The starting design is a 121-residue nanobody that sits against the helices and strands of the OCT domain of the GTPase Obg from Lactococcus lactis subsp. lactis. The structures and binding effects here, however plausible, are all computed rather than measured.

Target: GFEEEEKPFKVSRDDDGGWRLSGDKIERLFIMTNFDHDESVMKFARQMRAMGVDETLRSMGAKDGDYVRIQKFEFEFVD

Starting nanobody: QVQLVESGGGLVQPGGSLRLSCAASGFTFDDIAETWVRQAPGKGPEWIATIINGTFKTYADSTKGRFTISRDNAKNTLYLQMTSLKPEDTALYYCARVEYDSSTDEIYSYRGPGTQVTVSS

Modelled complex:
Amino acid sequence: GFEEEEKPFKVSRDDDGGWRLSGDKIERLFIMTNFDHDESVMKFARQMRAMGVDETLRSMGAKDGDYVRIQKFEFEFVD
Amino acid sequence: QVQLVESGGGLVQPGGSLRLSCAASGFTFDDIAETWVRQAPGKGPEWIATIINGTFKTYADSTKGRFTISRDNAKNTLYLQMTSLKPEDTALYYCARVEYDSSTDEIYSYRGPGTQVTVSS
Repeated sequence: GFEEEEKPFKVSRDDDGGWRLSGDKIERLFIMTNFDHDESVMKFARQMRAMGVDETLRSMGAKDGDYVRIQKFEFEFVD
Repeated sequence: QVQLVESGGGLVQPGGSLRLSCAASGFTFDDIAETWVRQAPGKGPEWIATIINGTFKTYADSTKGRFTISRDNAKNTLYLQMTSLKPEDTALYYCARVEYDSSTDEIYSYRGPGTQVTVSS
């Protein structure tokens, strides 16, 4: 696109070493997602890839089994 | 055409363990979600766990900590490792796969016939 590349989210570490994602765009994505519905899951998956979440975490050293958190949601990372 | 075939179900005592497998073949489009679902007699389907983009695992609260979803990419096989099984876990367990066709912007959902898990003393 035209605009300068900017991370659409910030990454920080929780006390237990988990990865925490924050930012308006990524938080709205999670709020709107219903993991029981295929179309909602597809939209979520595409947006996560477009934001580069998995690539960013890997570049920062995330390993298989690490917790990835956003608001009250928790995922386990797969390397 | 995508085919999903589950195996590994059976009769197990409370407190026991089982590993379910879901062999997948016939892929056409991008794999975006792989899921385990269970359905007990007389109840609606209950989501258990999903791997999103092959990268992020998420679990339902009811089985979190006892069940682990995983994938062997070389074998195109999805697993559900179940431990500390309870009679309430008795159900037909099936896997599901969501694929995305980027050329038409459409999704396709597939599910297997399921494998029965019975937890009884």

Numbering runs sequentially along each chain, not by an antibody scheme. In CDR2, Ile52 and Phe56 rest on largely hydrophobic surface, while Thr55 and Lys57 pair backbone to backbone with target Val78 and Glu76. CDR3 covers the helix bearing target Asp38, Met42 and Arg46. Each variant is compared with the parent sequence, meaning the best design so far.

The way I see it, p.Ser102Glu is a non-event for predicted binding. Neither serine nor glutamate at this CDR3 position keeps hold of the target, so the new charge has no obvious partner. The parent sequence stays.

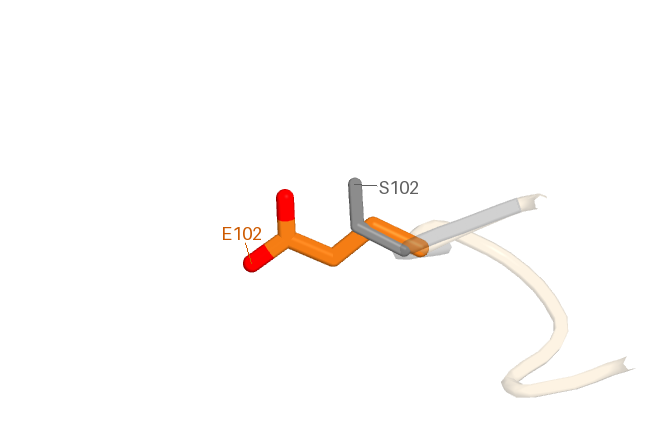
The p.Ser102Glu site, old side chain gray and new orange, with no target residue (blue in these close-ups) near enough to draw. These views use one predicted model apiece and draw its polar contacts as dashes; some don't hold up in repeat predictions, and the text doesn't count them.

In the modelled complex, the p.Ile52Lys variant binds far less favorably than the parent sequence. Isoleucine nestles against target Phe35, Phe44 and Ala45. The lysine variant has no reliable pose to inspect, but burying a charge in that greasy patch is the likely problem.

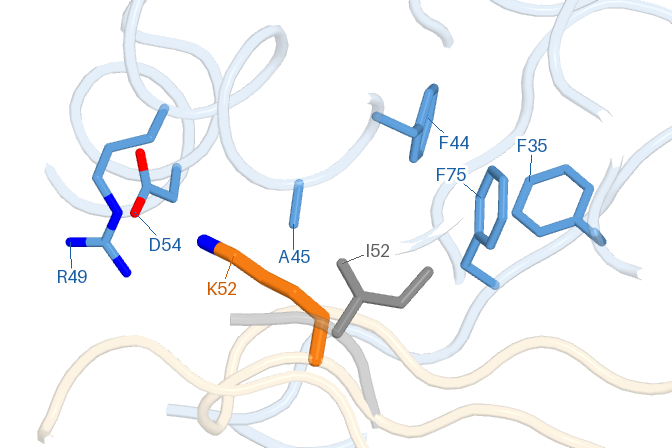
The p.Ile52Lys site, with target residues including Phe35, Phe44 and Ala45.

Relative to the parent sequence, p.Val98Thr makes the nanobody a better predicted binder. Valine in CDR3 touches only target Asp38, whereas threonine also reaches Met42, and its hydroxyl may suit the acidic neighbor. In CDR1, Asp30 and Asp31 now engage target Arg49, although binder Asp105 loses its salt bridge to target Arg46. This edit carries forward.

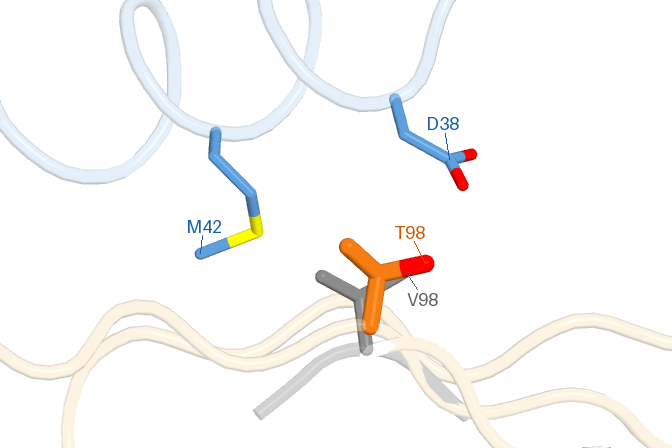
The p.Val98Thr site beside target Asp38 and Met42.

Given p.Asp30Ser, p.Asp31Glu and p.Thr55Ser, the variant is expected to fall far short of the parent sequence in binding. Position 30 loses its backbone hydrogen bond to target Arg49, and Glu31 keeps the salt bridge to that arginine but leaves target Arg46. Ser55 retains the backbone pairing but, lacking threonine's methyl, no longer leans on target Asp54 and Phe77. Any of these losses could contribute.

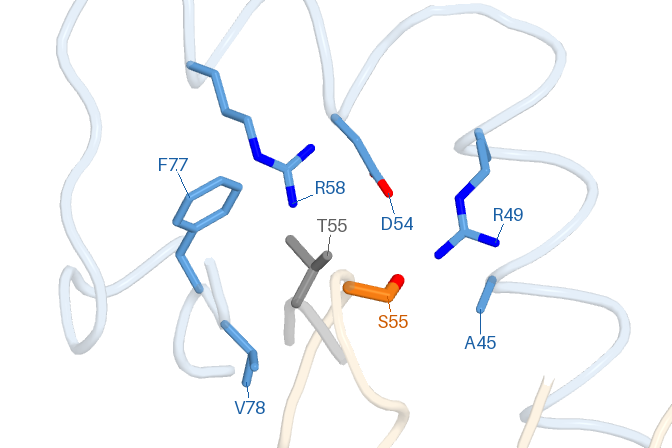
The p.Thr55Ser site, with target residues including Asp54, Phe77 and Val78.

I read p.Asp31Ile with p.Thr98Val as a predicted loss for binding. Ile31 trades the salt bridge with target Arg49 for a backbone hydrogen bond, and Val98 gives up target Met42. Since the second edit undoes an earlier gain, I can't pin this on Ile31.

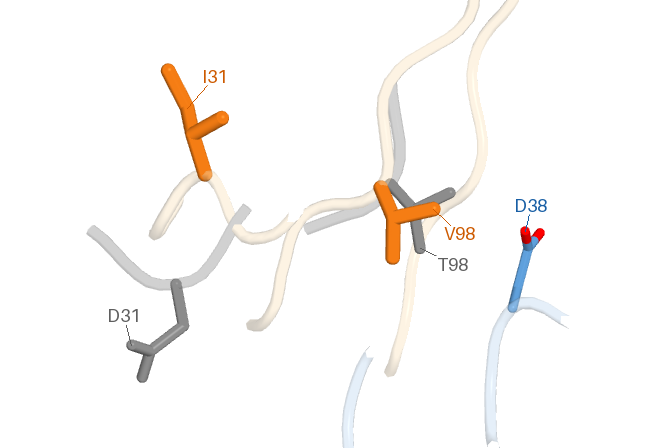
The p.Asp31Ile and p.Thr98Val edits with target Asp38, the old binder laid onto the new pose.

Modelled with the target, the p.Glu99Met variant binds less favorably than the parent sequence. This CDR3 glutamate only grazes target Met42, and methionine finds no lasting contact. The cost may be indirect, since binder Asp30 and Asp31 both let go of target Arg49.

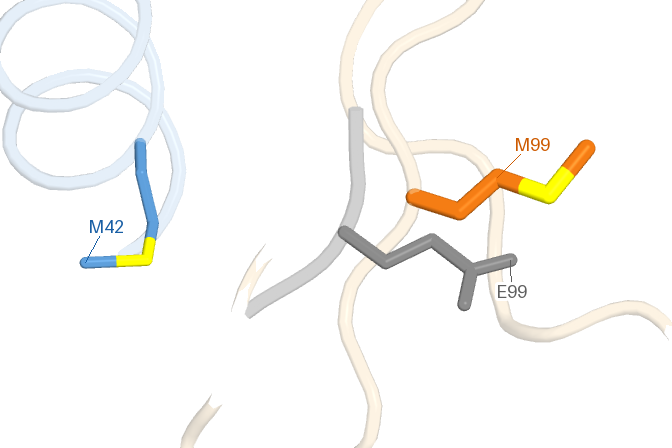
The p.Glu99Met site near target Met42.

Compared with the parent sequence, p.Asp31Glu, p.Phe56Tyr and p.Ser103Glu together make a poorer predicted binder. Phe56 lies among target Met48, Val53, Asp54, Leu57 and Phe75. Tyrosine hydrogen bonds to the target's Asp54 backbone and reaches Phe77 but loses Val53 and Leu57, perhaps because a hydroxyl fits this pocket awkwardly. Glu31 also drops the salt bridge to target Arg49, while position 103 in CDR3 stays clear of the interface.

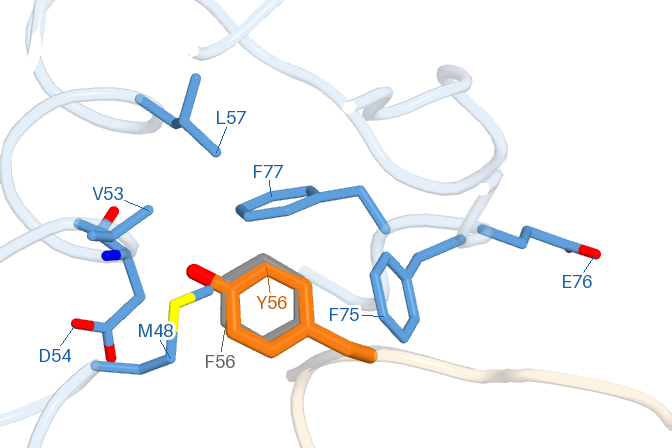
The p.Phe56Tyr site, with target residues including Met48, Val53, Asp54 and Leu57.

With p.Thr55Leu and p.Lys57Asn, expected binding falls far below that of the parent sequence. Both backbone pairings survive, but Leu55 loses target Phe77, and Asn57 lacks lysine's packing against target Glu76 and Val78. Backbone pairing alone is apparently not enough along this strand.

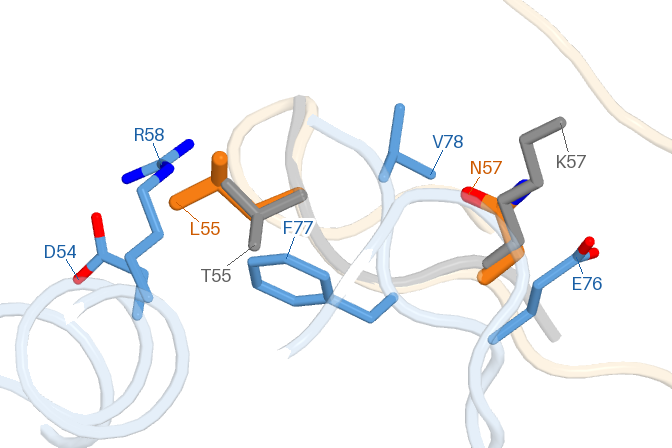
The p.Thr55Leu and p.Lys57Asn edits near target Asp54, Arg58, Glu76, Phe77 and Val78.

To my eye, p.Asp31Gln is a loss for modelled binding. Aspartate touches target Arg46 and forms a salt bridge with Arg49, which neutral glutamine merely brushes. Binder Asp30 takes over the bridge, seemingly without making up the difference.

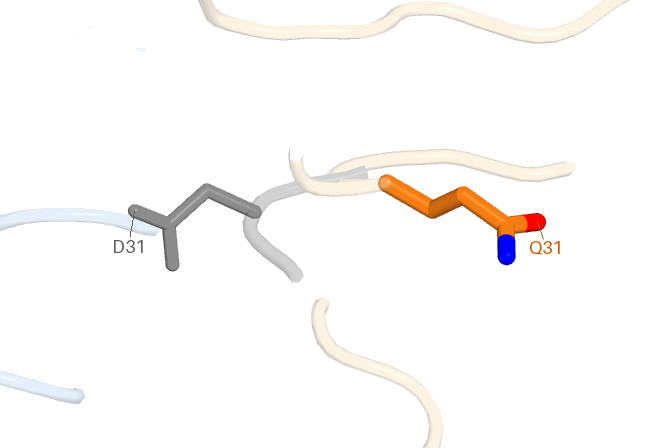
The p.Asp31Gln site, the old binder laid onto the new pose, with no target residue close enough to draw.

In the computed complex, the variant carrying p.Thr55Ser, p.Phe56Tyr and p.Thr98Val binds less favorably than the parent sequence. Ser55 again sheds target Asp54 and Phe77, Tyr56 gains its hydrogen bond but loses target Val53, and Val98 leaves target Met42. Their individual effects can't be separated.

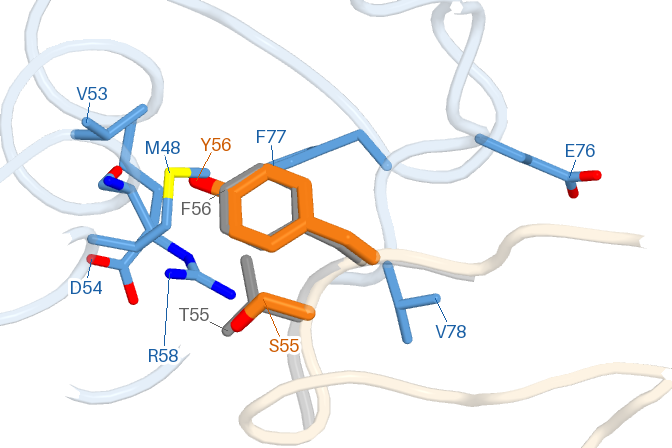
The p.Phe56Tyr and p.Thr55Ser edits, with target residues including Met48, Val53, Asp54 and Phe77.

Relative to the parent sequence, p.Thr55Phe makes the nanobody a poorer predicted binder. The ring picks up target Ala45, Met48, Arg49 and Val53 while losing Phe77, but the pose shifts. Binder Ile52 leaves target Phe44, and binder Asn53 loses its hydrogen bond to the target's Ala45 backbone. The bulky ring probably wins its contacts at its neighbors' expense.

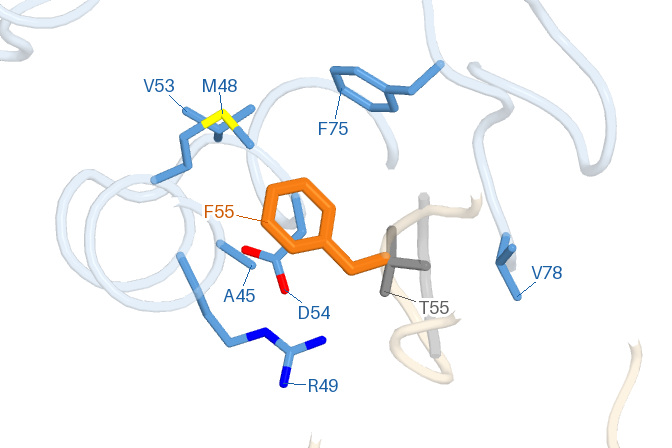
The p.Thr55Phe site, with target residues including Ala45, Met48, Arg49 and Val53.

Given p.Lys57Arg, the variant is expected to trail the parent sequence in binding. Arginine keeps lysine's contacts and adds a salt bridge to target Glu76, so the local picture doesn't explain the result. CDR3 does lose contacts with target Asp38 and Glu39, which may matter more.

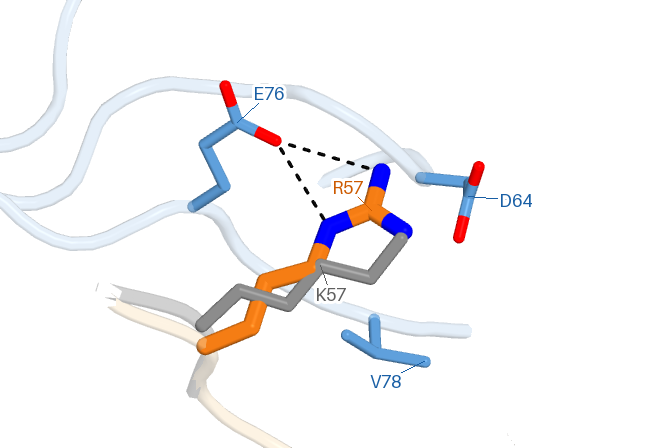
The p.Lys57Arg site near target Asp64, Glu76 and Val78.

As I see it, combining p.Asp31Ile, p.Ile32Ser and p.Lys57Ser is a gain for predicted binding. Ile31 gives up the salt bridge and lies against target Ala45 and Arg46, so nonpolar packing may substitute for charge here. Position 32 in CDR1 only skims the target, before and after. Ser57 loses lysine's packing but keeps the backbone pairing and adds another hydrogen bond to the backbone of target Glu76. All three carry forward, with no way to divide the credit.

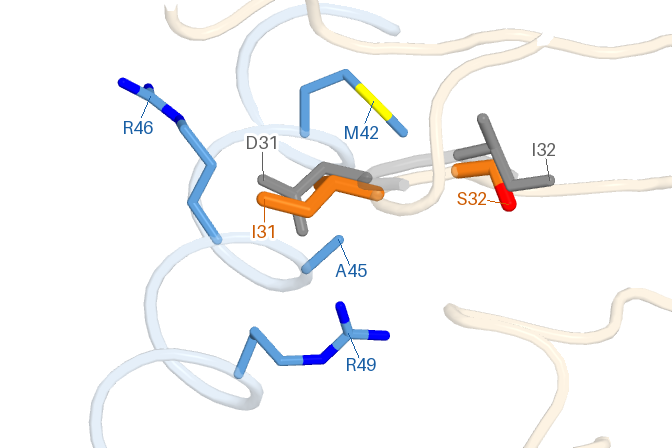
The p.Asp31Ile and p.Ile32Ser edits near target Met42, Ala45, Arg46 and Arg49.

In the modelled complex, the variant with p.Thr58Trp and p.Ser102Pro binds more favorably than the new parent sequence. Thr58 in CDR2 touches only target Phe75, whereas tryptophan spans Phe35, Phe73 and Phe75. Binder Phe56 also gains target Val68, though CDR3 loses contacts with target Asp38. The aromatic packing is an appealing explanation, but Pro102, while still off the interface, could help by stiffening its loop. Both edits are kept.

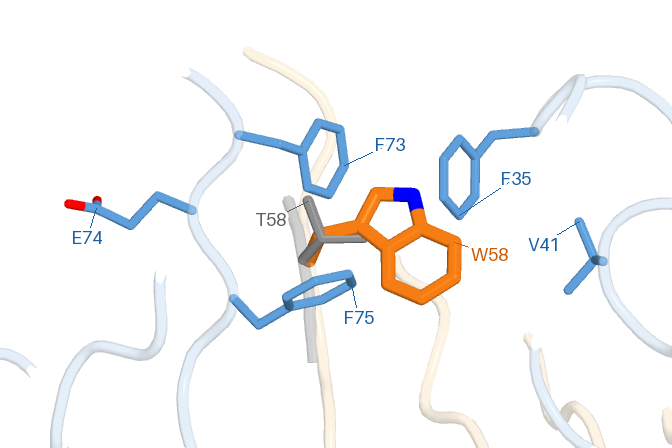
The p.Thr58Trp site, with target residues including Phe35, Phe73 and Phe75.

The best design overall carries p.Asp31Ile, p.Ile32Ser, p.Lys57Ser, p.Thr58Trp, p.Val98Thr and p.Ser102Pro. Its interface is confidently modelled, and it is predicted to bind far better than the start.

Final nanobody: QVQLVESGGGLVQPGGSLRLSCAASGFTFDISAETWVRQAPGKGPEWIATIINGTFSWYADSTKGRFTISRDNAKNTLYLQMTSLKPEDTALYYCARTEYDPSTDEIYSYRGPGTQVTVSS

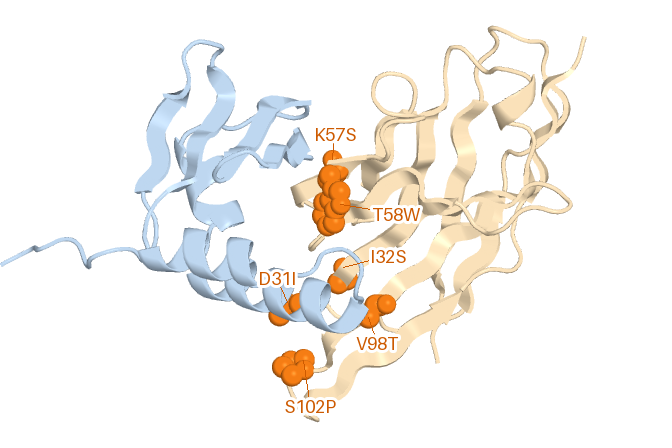
The whole final complex, target pale blue and binder pale orange, with side chains that differ from the start as orange spheres.

For this target, the predictions favor an interface built around CDR2. That means hydrophobic Ile52 against target Phe44 and Ala45, Phe56 in the pocket by target Met48 and Leu57, and probably a large aromatic at 58. Asn53 anchors to the helix backbone, while a compact threonine at 55 and, in the combination tried, a serine at 57 pair with target Val78 and Glu76. On the helix side, the predictions prefer threonine to valine at binder position 98, with binder Tyr100 and Asp105 holding target Arg46. Binder position 31 appears to work as aspartate or, alongside Ser32 and Ser57, as isoleucine.

The binder changes they argue against are lysine at 52, phenylalanine at 55, arginine at 57, glutamine at 31 and methionine at 99. Glu31, Ser55, Leu55, Tyr56 and Asn57 are also suspect, though seen only in combinations. An added contact is worth judging against whatever the rest of the interface gives up.